The starting design is a helical minibinder of 84 residues, modeled against a DUF5666 domain-containing protein from Haladaptatus. Every structure and binding effect here is a computed estimate, and none has been checked by experiment.

Target: MTLVQTLGDVELGERIRMTVDGDSTIEGEATPVDYDPEERLRVEIDGEEDSRVRRDVRADRKNGDWTTPKVRRYTPNQGDWAVRGVVTDVRIEER

Starting binder: MRLSPAEQARYARLFRAYFARHPERFERLARRIYGEPTPEDRARLRRLLTAASSNPRTRRNRREAIFYYLQRLGILEPLLRAVA

The predicted pose of the binder on its target:
Amino acid sequence: MTLVQTLGDVELGERIRMTVDGDSTIEGEATPVDYDPEERLRVEIDGEEDSRVRRDVRADRKNGDWTTPKVRRYTPNQGDWAVRGVVTDVRIEER
Amino acid sequence: MRLSPAEQARYARLFRAYFARHPERFERLARRIYGEPTPEDRARLRRLLTAASSNPRTRRNRREAIFYYLQRLGILEPLLRAVA
Repeated sequence: MTLVQTLGDVELGERIRMTVDGDSTIEGEATPVDYDPEERLRVEIDGEEDSRVRRDVRADRKNGDWTTPKVRRYTPNQGDWAVRGVVTDVRIEER
Repeated sequence: MRLSPAEQARYARLFRAYFARHPERFERLARRIYGEPTPEDRARLRRLLTAASSNPRTRRNRREAIFYYLQRLGILEPLLRAVA
């Protein structure tokens, strides 16, 4: 299964563990997945101590091809999502 | 509260009609879900309230997401009554 398909199949409350840029790990509980198999994947991940800081994983499908899933982080002072790295592996753990 | 898949589908259609007629209530819902909603968050919420996808997995995911948020916020039952 591709990274997009694995993330797209995540169920509510499952825990996601990801390797980013081949060397760091991000994990947390998935919120409801936004997965349109022909358009987009977005999964916001809970687990930040500051509730105003948000993390998600995003990929888009363009001309039949998926972009590589990227981790993004939102902070209030930036006011926008910033890419923090490329997802290189994903594990889904049952809740 | 648990609803059958058929009941969820019916109420999702009623929610869509309700929020199309009441854009101010849509913004209030977005603030309840996200706090400070971004334009991407609003686009996401609008997609959750539509039933227009031809893909059954996408329809199911959207239905499950909206009921998750409404239930987590404690407003599912009042909203069901308002749209019934």

The binder rests mainly on its third and fourth helices. Helix 3 presents charged side chains to the target's strands, while helix 4 lies against target Leu12, Pro32 and Pro37. All mutations are in the binder.

## Design 1

What happens with Leu48 to Arg and Ala51 to Gly?

Predicted affinity decreases sharply, and the binder has no reliable placement. Neither original residue steadily touches the target, so lost contacts offer no explanation. A new charge in helix 3 or a looser loop might disturb the fold.

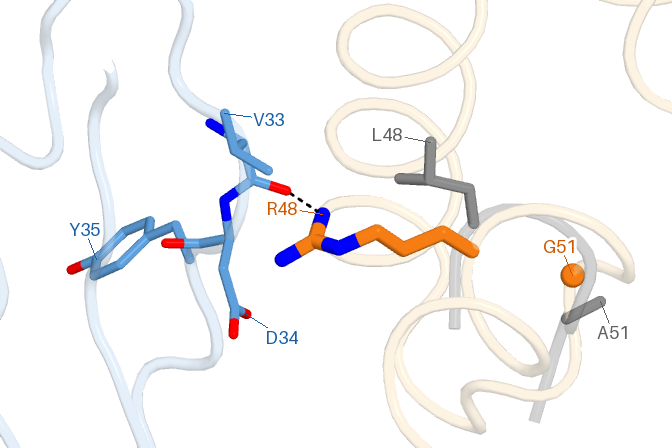
Leu48 to Arg and Ala51 to Gly near target Val33, Asp34 and Tyr35, with old side chains gray, new ones orange and target residues blue. These views use one predicted model apiece and draw its polar contacts as dashes; only those that persist from model to model count as bonds in the text.

## Design 2

How does Asp41 to Trp fare?

It underperforms badly in silico. In helix 3, Asp41 forms salt bridges with target Arg42 and Arg54, and with Trp the binding mode becomes uncertain. A bulky, neutral ring probably cannot replace a small acid between arginines.

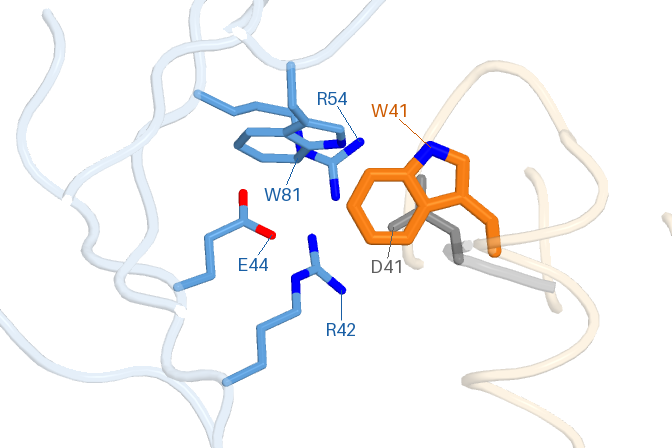
Asp41 to Trp, overlaid on the earlier pose, with target Arg42, Glu44, Arg54 and Trp81.

## Design 3

What follows from Thr38 to Leu with Arg44 to Ser?

This is a far poorer predicted binder, with no dependable pose. The loop residue Thr38 touches target Tyr74, while Arg44 in helix 3 pairs with target Asp34 and hydrogen-bonds to the Pro32 backbone. Serine may be too short, but either mutation could be responsible.

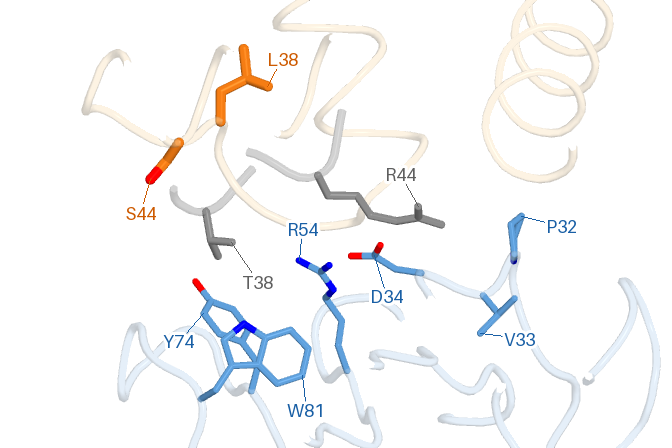
Thr38 to Leu and Arg44 to Ser, overlaid on the earlier pose, with target Pro32, Asp34 and Tyr74.

## Design 4

What does Tyr68 to Leu do?

It is expected to reduce affinity. Tyr68 in helix 4 lies against target Leu12 and Pro32, whereas the Leu design cannot be placed with certainty. This nonpolar patch seems to suit a broad ring better than a branched chain.

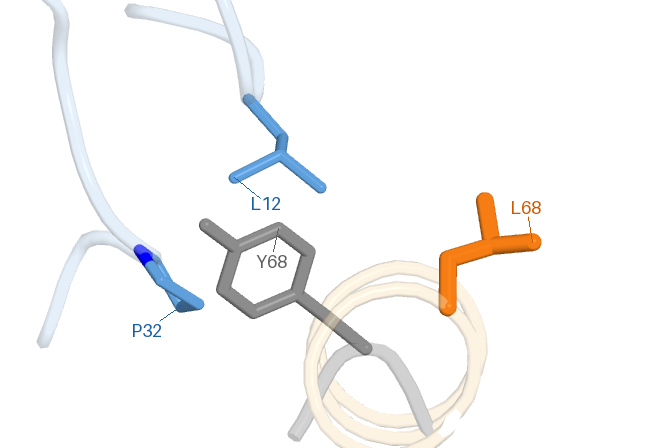
Tyr68 to Leu beside target Leu12 and Pro32.

## Design 5

How do Arg44 to His and Ala51 to Gly compare with the start?

Predicted affinity is about unchanged, and the start remains the running best. His44 gives up the salt bridge but lies against target Pro32 and Asp34 and hydrogen-bonds to the Val33 backbone. Target Pro32 gains binder Tyr34 as a neighbor while losing Ala65 and Tyr68. Gly51, still without steady contact, appears tolerable, which casts suspicion on Arg48 in design 1.

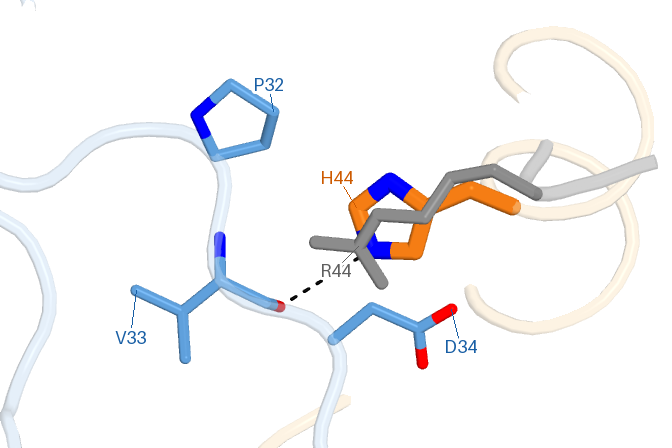
Arg44 to His beside target Pro32, Val33 and Asp34.

## Design 6

What comes of Ala12 to Val with Arg57 to Lys?

Predicted affinity increases, making this the running best. Lys57 in helix 4 keeps the salt bridge to target Asp9, and position 12 in helix 1 still has no steady contact. Binder Tyr34 and Glu36 gain interactions with target Arg54 and Tyr74, respectively, while binder Asn55 and Thr58 lose theirs with Pro37 and Tyr35. The binder may settle differently, but neither mutation can be credited alone.

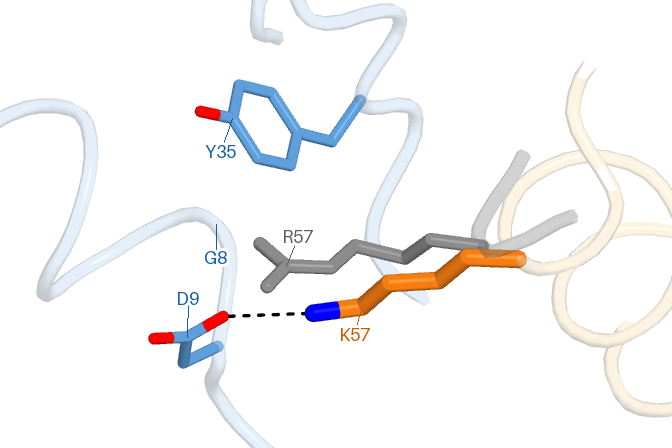
Arg57 to Lys near target Gly8, Asp9 and Tyr35.

## Design 7

What is the effect of Glu36 to Asp and Arg44 to Phe?

The design outperforms the running best in silico and replaces it. In its loop, the shorter Asp36 gives up target Arg52 and Pro76 but keeps hydrogen bonds to Tyr74 and, through the backbone, Arg54. Phe44 trades arginine's polar bonds for a ring spread across target Pro32, Val33 and Asp34. That nonpolar fit may help, though the mutations are not separated.

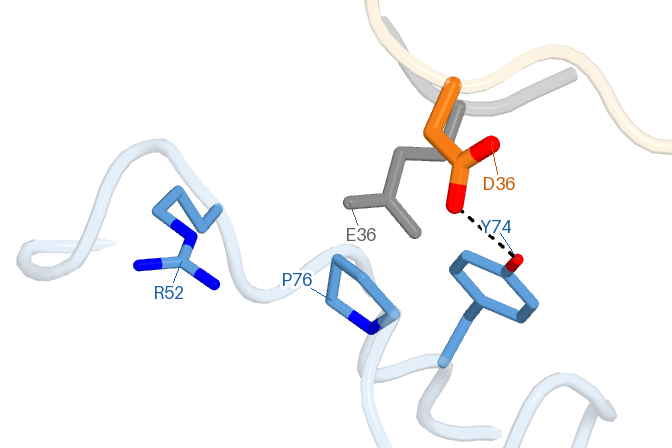
Glu36 to Asp with target Arg52, Tyr74 and Pro76.

## Design 8

How does Tyr34 to Phe turn out?

It gives a better predicted binder and is carried forward. Both rings, at this helix 2 position, rest against target Arg54, so the contacts do not explain the gain. Removing the hydroxyl may spare the cost of burying an unpaired polar group.

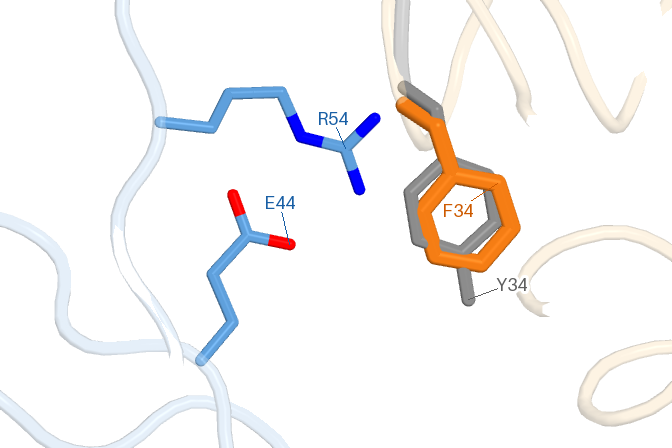
Tyr34 to Phe beside target Glu44 and Arg54.

## Design 9

What do Ala51 to Gly and Lys57 to Arg bring?

The design performs about equally in silico, and neither mutation is kept. In the running best, Lys57 touches target Asp9 and pairs with Glu11, whereas Arg57 pairs with Asp9. Gly51 makes no steady contact, and binder Glu40 comes near the like-charged target Asp80. Either basic residue seems to suit position 57.

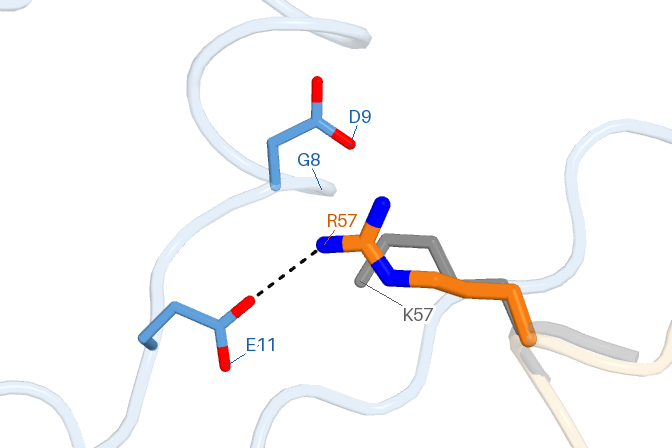
Lys57 to Arg near target Gly8, Asp9 and Glu11.

## Design 10

What results from Asp36 to Asn with Ala52 to Arg?

Predicted affinity decreases. Where Asp36 hydrogen-bonds to target Arg54 and Tyr74, Asn only grazes them and Pro76. The neutral amide may anchor the loop less well, although Arg52, a binder loop residue without steady contact, could also contribute.

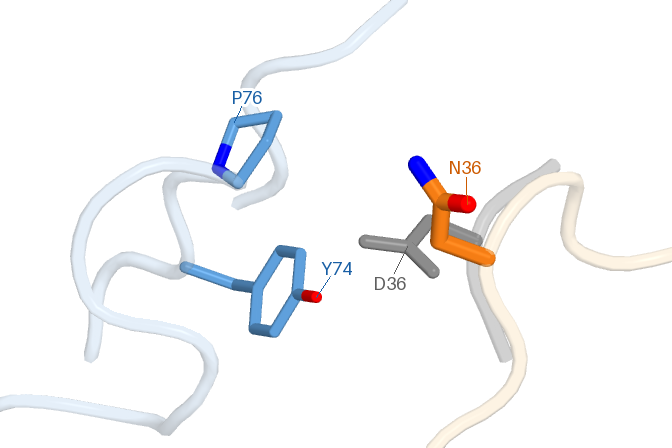
Asp36 to Asn near target Tyr74 and Pro76.

## Design 11

And Asp36 to Asn with Ala82 to Asp?

This pair is expected to reduce affinity greatly. Asn36 retains the hydrogen bond to target Tyr74 but loses the snug fit against it and the backbone bond to Arg54. Position 82 in helix 5 has no steady contact either way. Both Asn36 designs decline, which suggests the acid matters without isolating it.

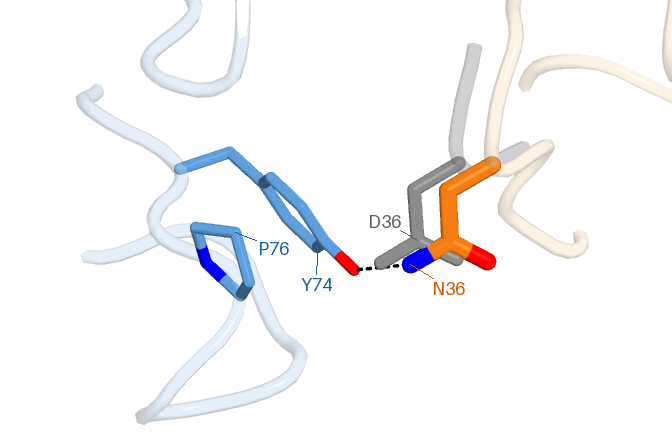
Asp36 to Asn with target Tyr74 and Pro76.

## Design 12

Where do Asn55 to Ile and Thr58 to Tyr lead?

The result is a poorer predicted binder. Ile55, like Asn, touches target Pro37 from a loop. In helix 4, Tyr58 exchanges threonine's hydrogen bond to the target Tyr35 backbone for contact with Tyr35 and Pro37. Binder Arg60 and Glu64 also leave target Glu11, breaking Arg60's salt bridge, so the added bulk may displace the helix.

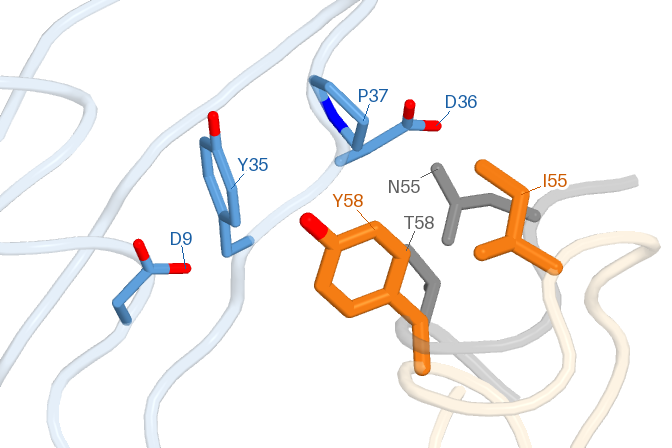
Asn55 to Ile and Thr58 to Tyr near target Asp9, Tyr35 and Pro37.

## Design 13

How does Glu40 to Trp with Asp41 to Tyr perform?

Predicted affinity decreases steeply, leaving the pose unresolved. Glu40 pairs with target Arg58 and Arg72, and Asp41 with target Arg42 and Arg54. As in design 2, aromatic rings appear to be poor substitutes for acids facing this positive cluster.

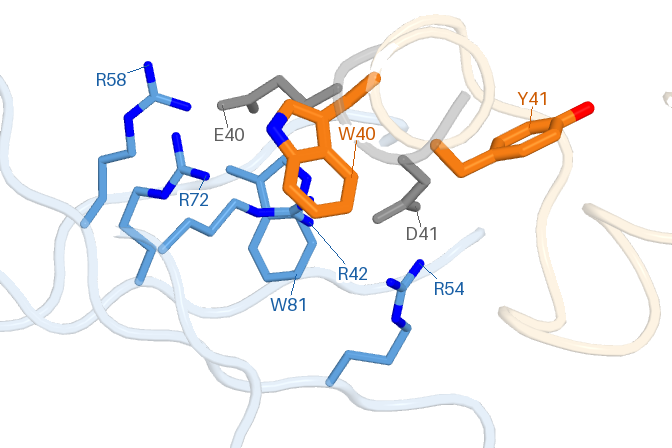
Glu40 to Trp and Asp41 to Tyr, overlaid on the earlier pose, with target Arg42, Arg54, Arg58 and Arg72.

## Design 14

What about Val12 to Ala and Ile75 to Glu?

The design underperforms in silico. Neither position, in helices 1 and 5, steadily touches the target before or after, so contacts give no reason. Losing nonpolar bulk at either site might weaken the helical bundle.

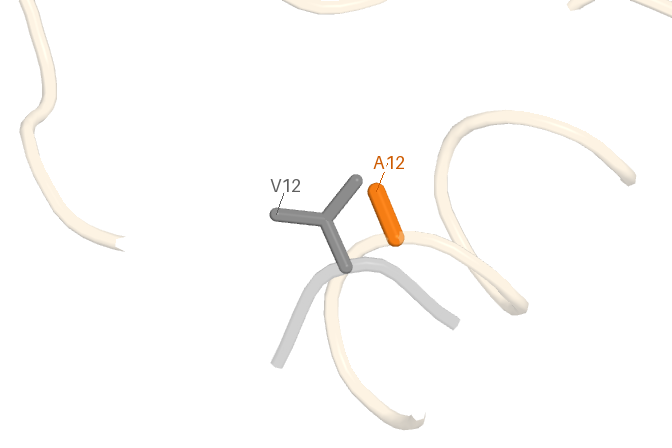
Val12 to Ala, with no target residue near enough to draw.

## Design 15

What happens with Phe44 to Tyr and Tyr68 to Met?

A large reduction in affinity is expected. Tyr44 keeps target Pro32 and Asp34 but loses Val33, and Met68 leaves target Leu12 and Pro32 for Thr31. Binder Asp36 also loosens from target Arg54 and Tyr74, and binder Thr38 from Trp81. The loss of ring 68 echoes design 4, though the added hydroxyl at 44 may share the blame.

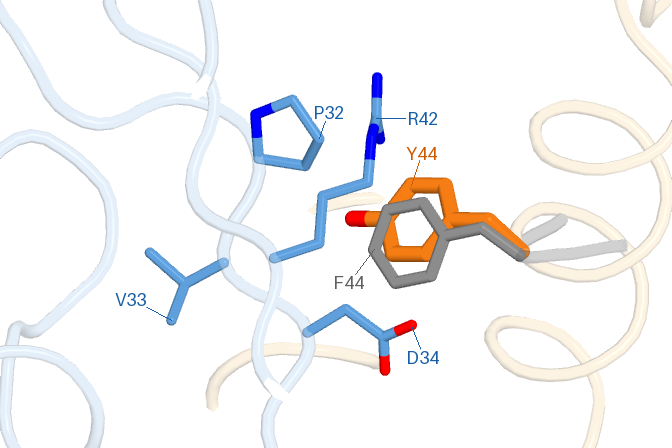
Phe44 to Tyr beside target Pro32, Val33, Asp34 and Arg42.

## Design 16

What is the outcome of Asp36 to Tyr and Tyr69 to His?

This is a much poorer predicted binder. Tyr36 keeps the backbone bond to target Arg54 but abandons Tyr74 for Arg52 and Pro76. In helix 4, Tyr69 rests on target Pro32, whereas the smaller, more polar His only brushes Thr31 and Pro32. Either loss could matter.

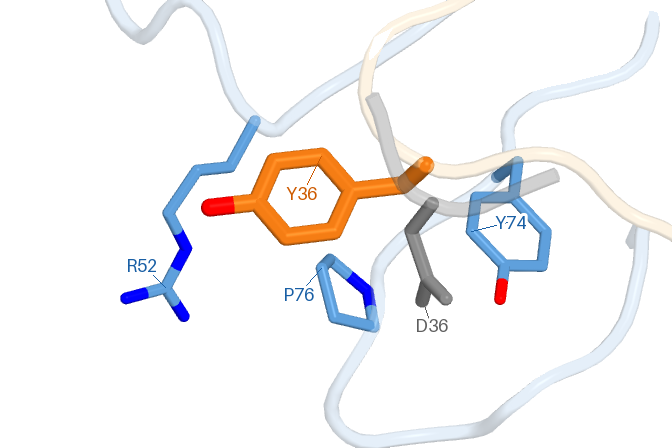
Asp36 to Tyr with target Arg52, Tyr74 and Pro76.

## What the target favors

Design 8 is the best overall, a far better predicted binder than the start, with a confidently modeled interface. It carries Ala12 to Val, Tyr34 to Phe, Glu36 to Asp, Arg44 to Phe and Arg57 to Lys.

Final binder: MRLSPAEQARYVRLFRAYFARHPERFERLARRIFGDPTPEDRAFLRRLLTAASSNPKTRRNRREAIFYYLQRLGILEPLLRAVA

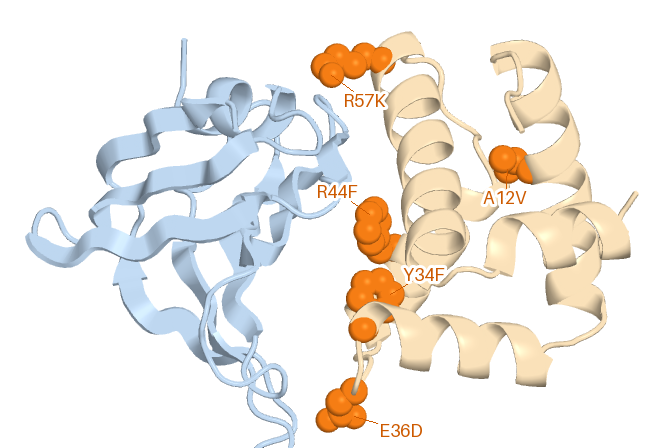
The final complex, with the target pale blue, the binder pale orange and side chains that differ from the start as orange spheres.

The predictions favor acids at binder positions 40 and 41, facing target Arg42, Arg54, Arg58 and Arg72. They also favor aromatic cover around target Pro32, supplied by binder Phe44, Tyr68 and Tyr69. Binder position 34 prefers Phe to Tyr against target Arg54, and the following loop does well with Asp36 and Thr38 beside target Tyr74. Near target Asp9 and Glu11, Lys or Arg serves at binder position 57, alongside Arg60 and a small hydrogen-bonding Thr58.

The models argue against replacing the helix 3 acids with rings or giving up the ring at 68. More tentatively, since these mutations come in pairs, they discourage neutral residues at 36, bulk at 58, and new charges at nonpolar binder positions such as 48 and 75, even without direct target contact.